The target is the UPF0102 protein DCR23_03195 from Clostridia.

Target sequence: MDKAYIGAYGEFLTGRYLRDNGCEILDANYRCRLGEVDIIAADSKYIAFVEVKTRKKDSLIKASDAVDYNKRKRIIATAQFYLSKNPSSLQPRFDVAEVYLDGYRADKFNYIKNAYTAENF

Starting nanobody, numbered sequentially: EVQLVESGGGLVQPGGSLRLSCAASGRTSRIYSMGWFRQAPGKGRELVASIYLRDGKTYYPDSVEGRFTISRDNAKRMVYLQMNSLRAEDTAVYYCAAALLPIFDDAVDYWGQGTQVTVSS

All structures and changes in binding described here are predicted, not measured.

## Mutant 1

The nanobody's Y59, in CDR2, rests against target Y5. What does Y59I do?

It is predicted to weaken binding sharply, and no reliable pose emerges. Isoleucine probably cannot replace a flat ring against the target's tyrosine.

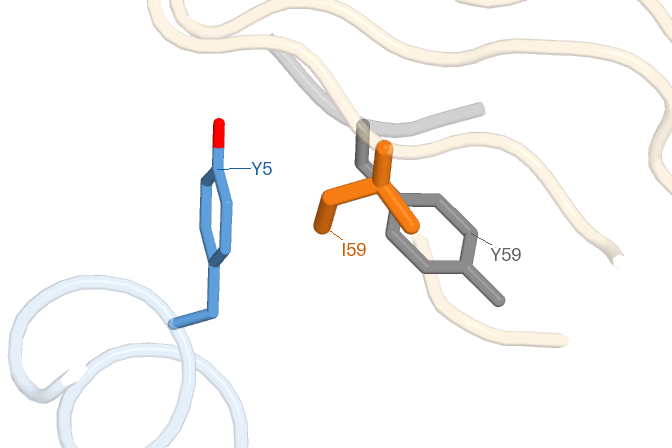
Y59I beside target Y5, with the old side chain gray, the new one orange and target residues blue. In every panel, a dashed line is a polar contact in that particular model; the discussion ignores those that don't recur across predictions.

## Mutant 2

Binder Y52, also in CDR2, lies against target A8. How does Y52I fare?

It outperforms the starting design in silico and becomes the incumbent. I52 only grazes A8, so the contacts do not explain the gain.

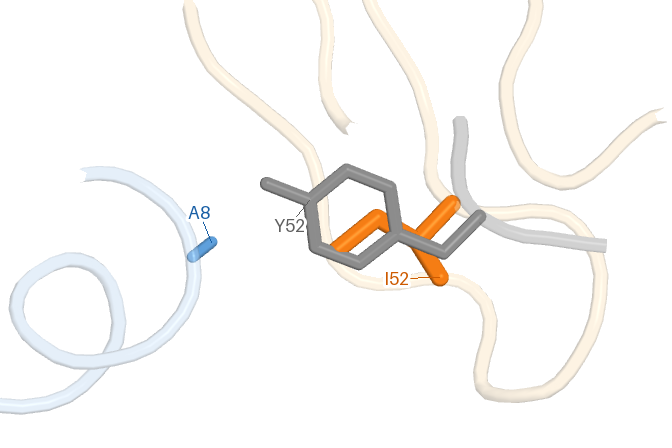
Y52I beside target A8.

## Mutant 3

In CDR3, binder D105 touches target F12 and initially forms a salt bridge with target R16, while binder D109 pairs with target R19. What follows from D105N with D109T?

The pair is predicted to destabilize the complex greatly, leaving its pose uncertain. Neutral side chains cannot form salt bridges, a likely cost, though neither change is tested alone.

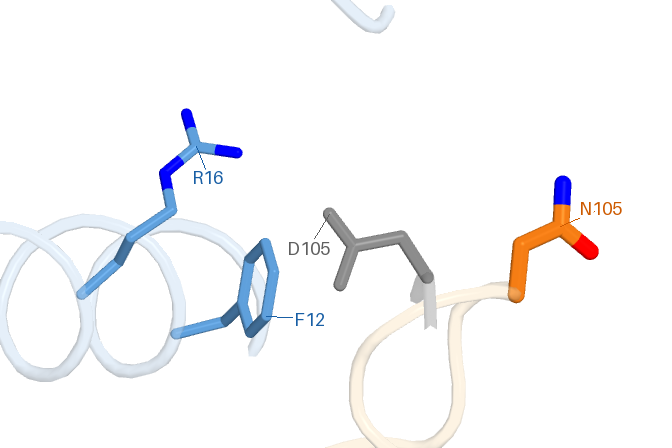
D105N near target F12 and R16.

## Mutant 4

Binder I52 just brushes target A8. What happens with I52R?

Binding is predicted to weaken severely. R52 skims target A4 and A8. Salt bridges appear elsewhere (binder R30 to target D27, binder K57 to target D2), but binder L101 loses target A28 and binder D105 loses target F12. A long, charged side chain may fit poorly beside these alanines.

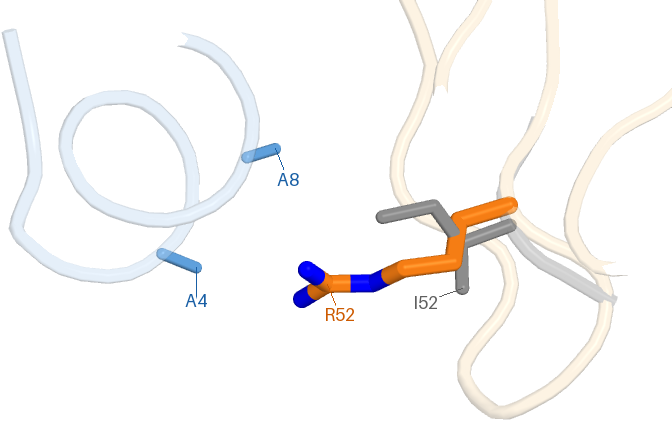
I52R near target A4 and A8.

## Mutant 5

Binder I52 grazes target A8, and R54 hydrogen-bonds to the backbone of target N29 while touching the like-charged target R31. In CDR3, F104 nestles among target Y5, A8, Y9 and F12. How do I52M, R54D and F104T fare together?

They underperform by a wide margin in silico, with no dependable pose. Losing the F104 ring is a plausible cause, but the three effects cannot be separated.

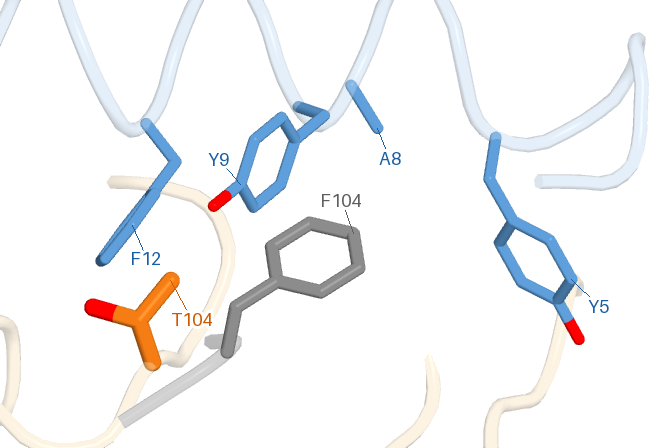
F104T laid onto the earlier design's pose, with target Y5, A8, Y9 and F12.

## Mutant 6

What does F104S do alone, at the binder position that contacts target Y5, A8, Y9 and F12?

It is predicted to destabilize the complex heavily, and the nanobody cannot be placed with confidence. Small, polar serine presumably leaves this largely aromatic patch of helix uncovered.

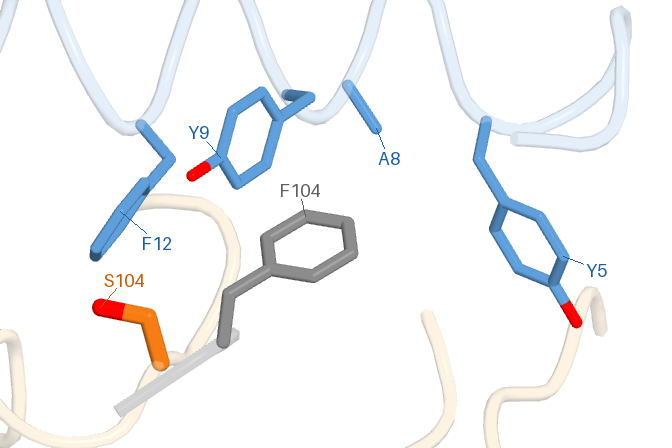
F104S laid onto the earlier design's pose, with target Y5, A8, Y9 and F12.

## Mutant 7

In CDR3, binder L101 meets target I25, A28 and I39, and P102 meets target A8 and E11. What comes of L101Y with P102V?

The mutant underperforms badly in silico and has no trustworthy pose. Tyrosine may crowd leucine's nonpolar site, or losing proline may loosen the loop.

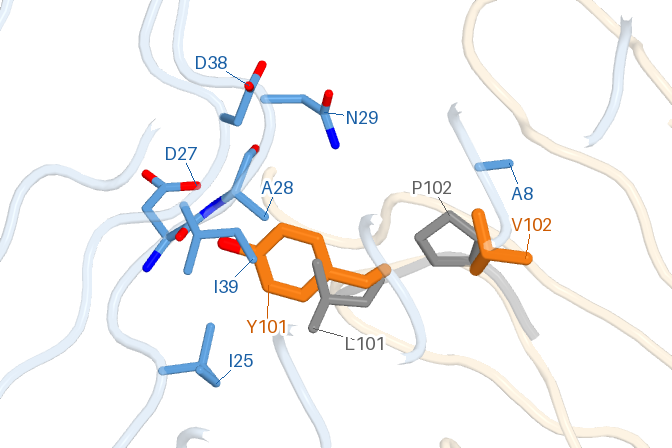
L101Y and P102V laid onto the earlier design's pose, near target A8, I25, A28 and I39.

## Mutant 8

Binder F104 sits among target Y5, A8, Y9 and F12, and D109 pairs with target R19. What is the effect of F104W with D109S?

Together they are predicted to weaken binding greatly, and the pose is unresolved. The larger ring may not fit, although the missing charge could equally be responsible.

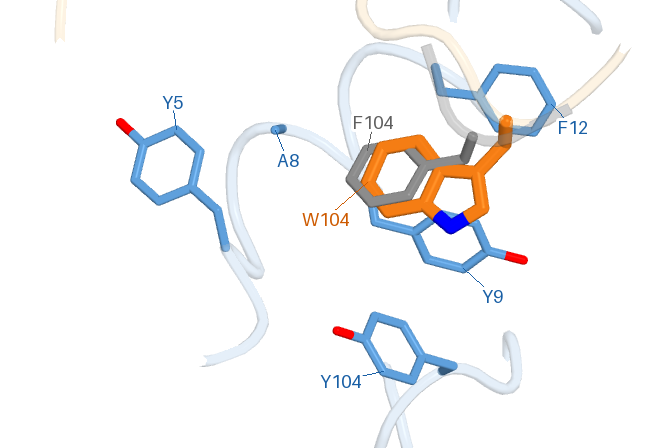
F104W near target Y5, A8, Y9 and F12.

## Mutant 9

Binder R54 touches target N29 and R31, T58 makes a backbone hydrogen bond to target Y5, and D109 pairs with target R19. How do R54L, T58A and D109R fare?

A large destabilization of the complex is predicted. L54 grazes target R31, A58 holds no steady contact, and R109 brushes target I25. Binder R30 gains a salt bridge to target D27, but reversing the charge near R19 may cost more.

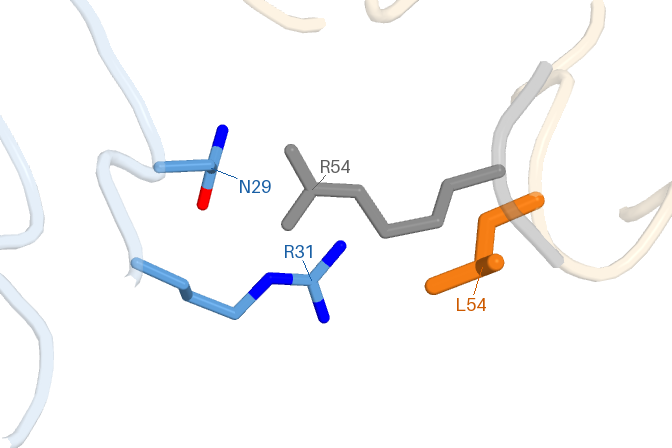
R54L near target N29 and R31.

## Mutant 10

Binder Y59 rests on target Y5, and L100, in CDR3, on target I25. What do Y59F and L100I do?

They are predicted to strengthen binding, and both join the incumbent. F59 touches target Y5 and A8, I100 shifts to target D27, and binder T58 loses its hydrogen bond. Keeping a ring at 59 probably preserves the packing that isoleucine could not, though either change could supply the gain.

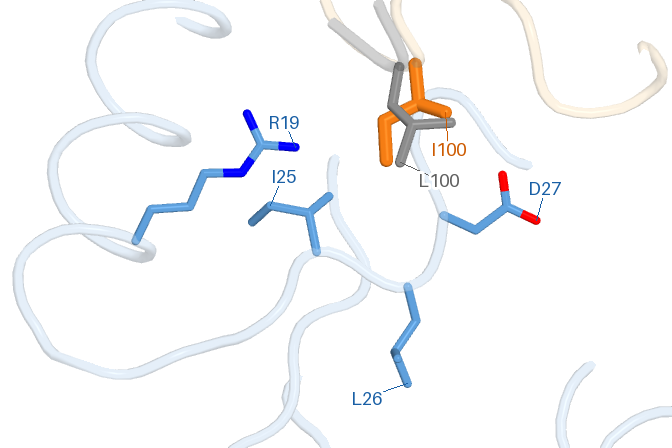
L100I near target I25, L26 and D27.

## Mutant 11

Binder Y32, in CDR1, lies against target N29, and I52 grazes target A8. In CDR2, K57 forms a salt bridge with target D2 and touches target A4. What follows from Y32N, I52L and K57W?

The trio is predicted to stabilize the complex and is carried forward. N32 hydrogen-bonds to the backbone of target A28, while L52 still only grazes A8. W57 hydrogen-bonds to D2 and covers target A4, Y5 and A8. These additions may outweigh contacts lost by binder R54 and L101, but no single change can be credited.

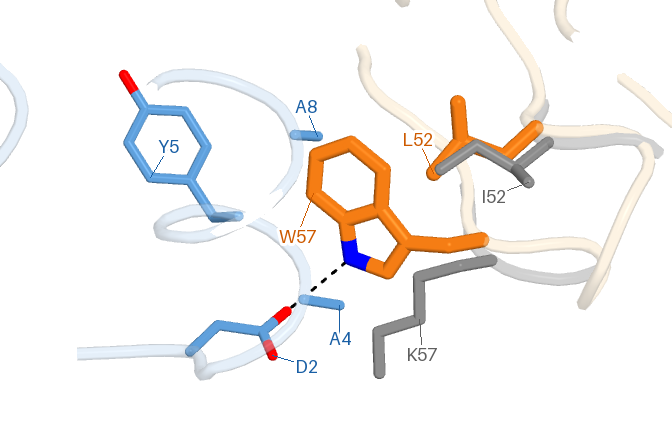
K57W and I52L near target D2, A4, Y5 and A8.

## Mutant 12

Binder N32 hydrogen-bonds to the backbone of target A28, and R54 to target N29. How does N32L with R54L compare?

It underperforms the incumbent in silico. L32 skims target E11, A28 and N29, and L54 skims target R31. Binder W57 also loses its bond to target D2, and I100 loses A28. Leucine side chains cannot hydrogen-bond, which probably matters at this polar edge.

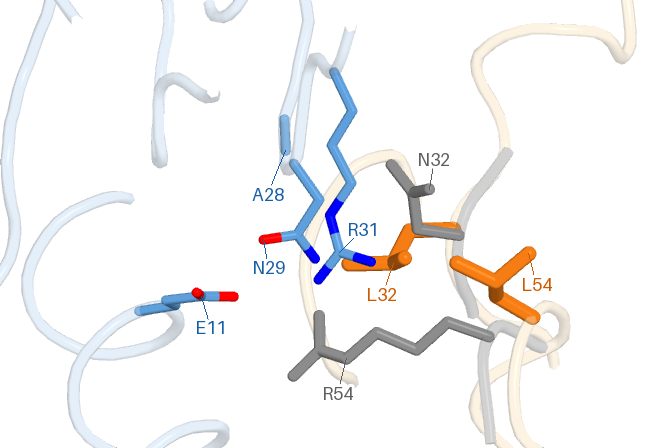
N32L and R54L near target E11, A28, N29 and R31.

## Mutant 13

Binder W57 contacts target D2, A4, Y5 and A8, while P102 contacts target A8 and E11. What happens with W57V and P102V?

Binding is predicted to weaken markedly. V57 keeps only A4 and Y5, and V102 trades E11 for target F12. Among other shifts, binder F104 loses A8 and D105 loses F12. Reduced coverage of the helix or a reshaped CDR3 could be the cause.

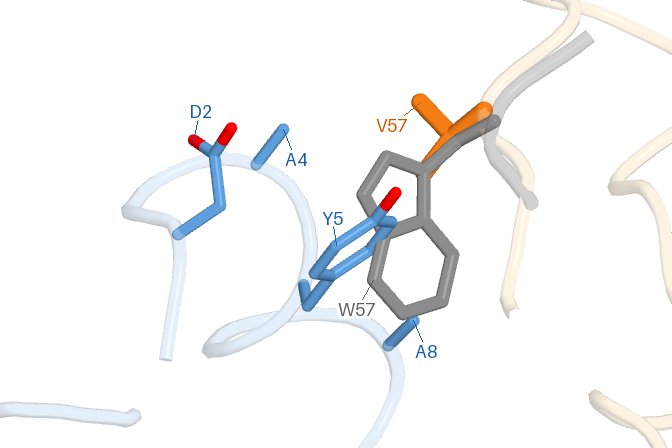
W57V near target D2, A4, Y5 and A8.

## Mutant 14

In CDR1, binder R30 hydrogen-bonds to the backbone of target L26 and touches target D27. Binder L101 meets target I25 and I39, and P102 meets target A8 and E11. What do R30G, L101R and P102D do?

They are predicted to destabilize the complex severely, with no credible pose. Possible causes include the lost hydrogen bond, a charge among isoleucines and an aspartate near the acidic E11.

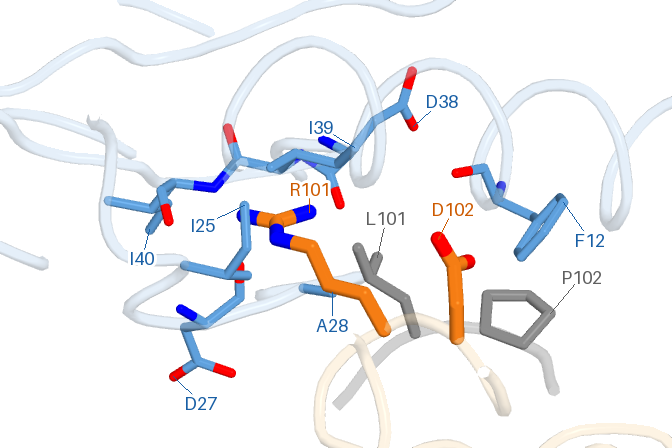
P102D and L101R laid onto the earlier design's pose, near target F12, I25, D27 and I39.

## Mutant 15

Binder F59 rests on target Y5, and L101 on target I25 and I39. How does F59S with L101R fare?

It underperforms drastically in silico, and its placement is uncertain. Both changes put polar side chains at nonpolar contacts, so either could be responsible.

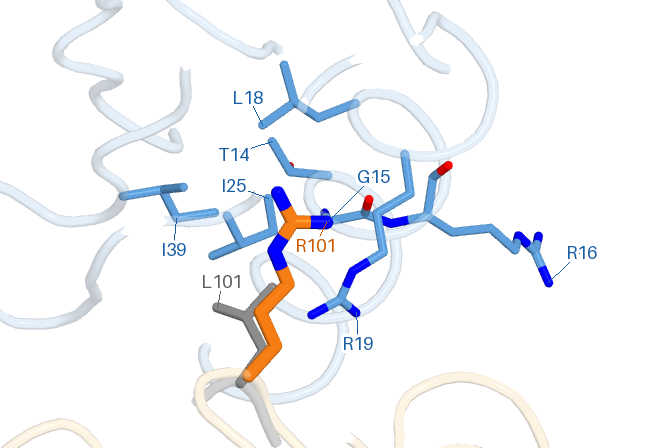
L101R laid onto the earlier design's pose, near target G15, R19, I25 and I39.

## Mutant 16

Binder F104 still contacts target Y5, A8, Y9 and F12. What does F104I do?

It is predicted to weaken binding, though less than serine did in an earlier incumbent. I104 reaches only Y9 and F12. Binder W57 loses its bond to target D2, and F59 loses Y5. Hydrophobicity seems to help, but spanning the patch apparently takes the ring.

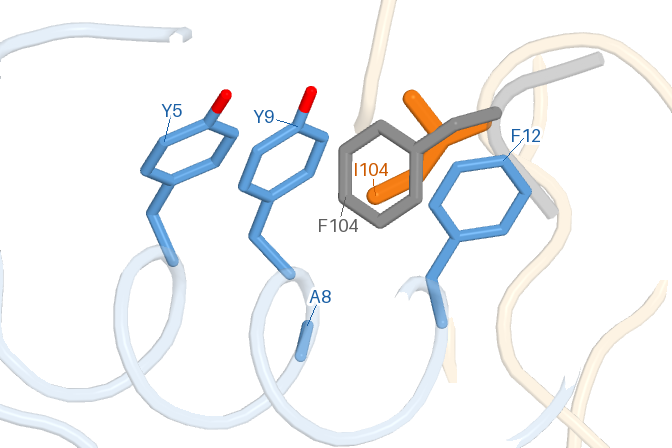
F104I near target Y5, A8, Y9 and F12.

## Mutant 17

Binder I100 touches target I25, D27 and A28, F104 spans target Y5, A8, Y9 and F12, and D109 pairs with target R19. What comes of I100Y, F104L and D109T?

The complex is predicted to be greatly destabilized. Y100 trades A28 for target L26, L104 keeps only Y9 and F12, and T109 has no lasting contact. Binder R30 exchanges its hydrogen bond for a salt bridge to D27, and F59 loses Y5. The missing ring and lost R19 pairing probably both contribute.

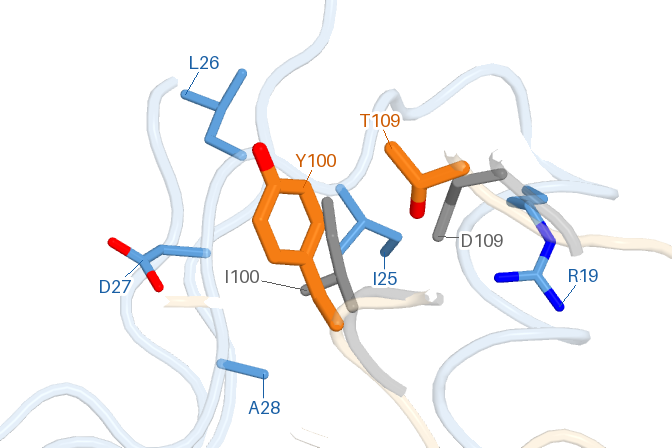
I100Y and D109T near target R19, I25, L26, D27 and A28.

## The final design

Mutant 11 is the best overall. Carrying Y32N, Y52L, K57W, Y59F and L100I, it far outperforms the starting nanobody in silico, with a confidently predicted interface.

Final sequence: EVQLVESGGGLVQPGGSLRLSCAASGRTSRINSMGWFRQAPGKGRELVASILLRDGWTFYPDSVEGRFTISRDNAKRMVYLQMNSLRAEDTAVYYCAAAILPIFDDAVDYWGQGTQVTVSS

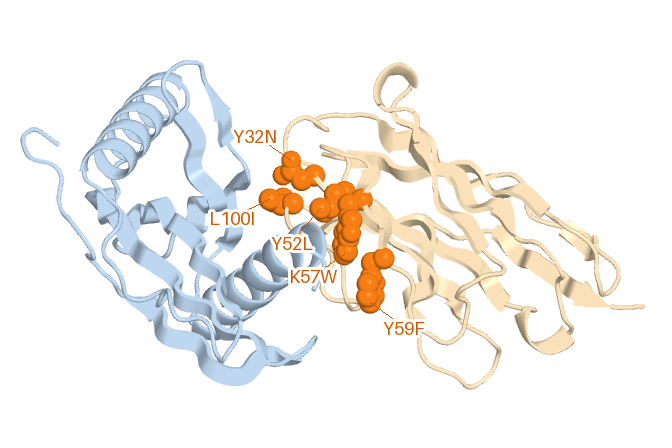
The final complex, with the target pale blue, the binder pale orange and side chains that differ from the start as orange spheres.

## What the target wants

The predictions favor aromatic coverage of the target helix bearing Y5, A8, Y9 and F12. Single changes give the clearest evidence: phenylalanine at binder position 104, a ring at 59, and isoleucine over tyrosine or arginine at 52, where leucine also appears acceptable.

The remaining preferences rest on combined changes and are less certain. They favor binder W57 over the same helix, P102 against target A8 and E11, and aliphatic residues at 100 and 101 against target I25 and I39. Binder R30, N32 and R54 supply hydrogen bonds to target L26, A28 and N29. Binder D109 pairs with target R19, and every mutant that replaces it fares far worse in silico.

The predictions argue against removing the rings at binder positions 59 and 104, placing charges at 52, 101 or 102, and giving up the acid at 109. New salt bridges elsewhere do not by themselves signal a better design.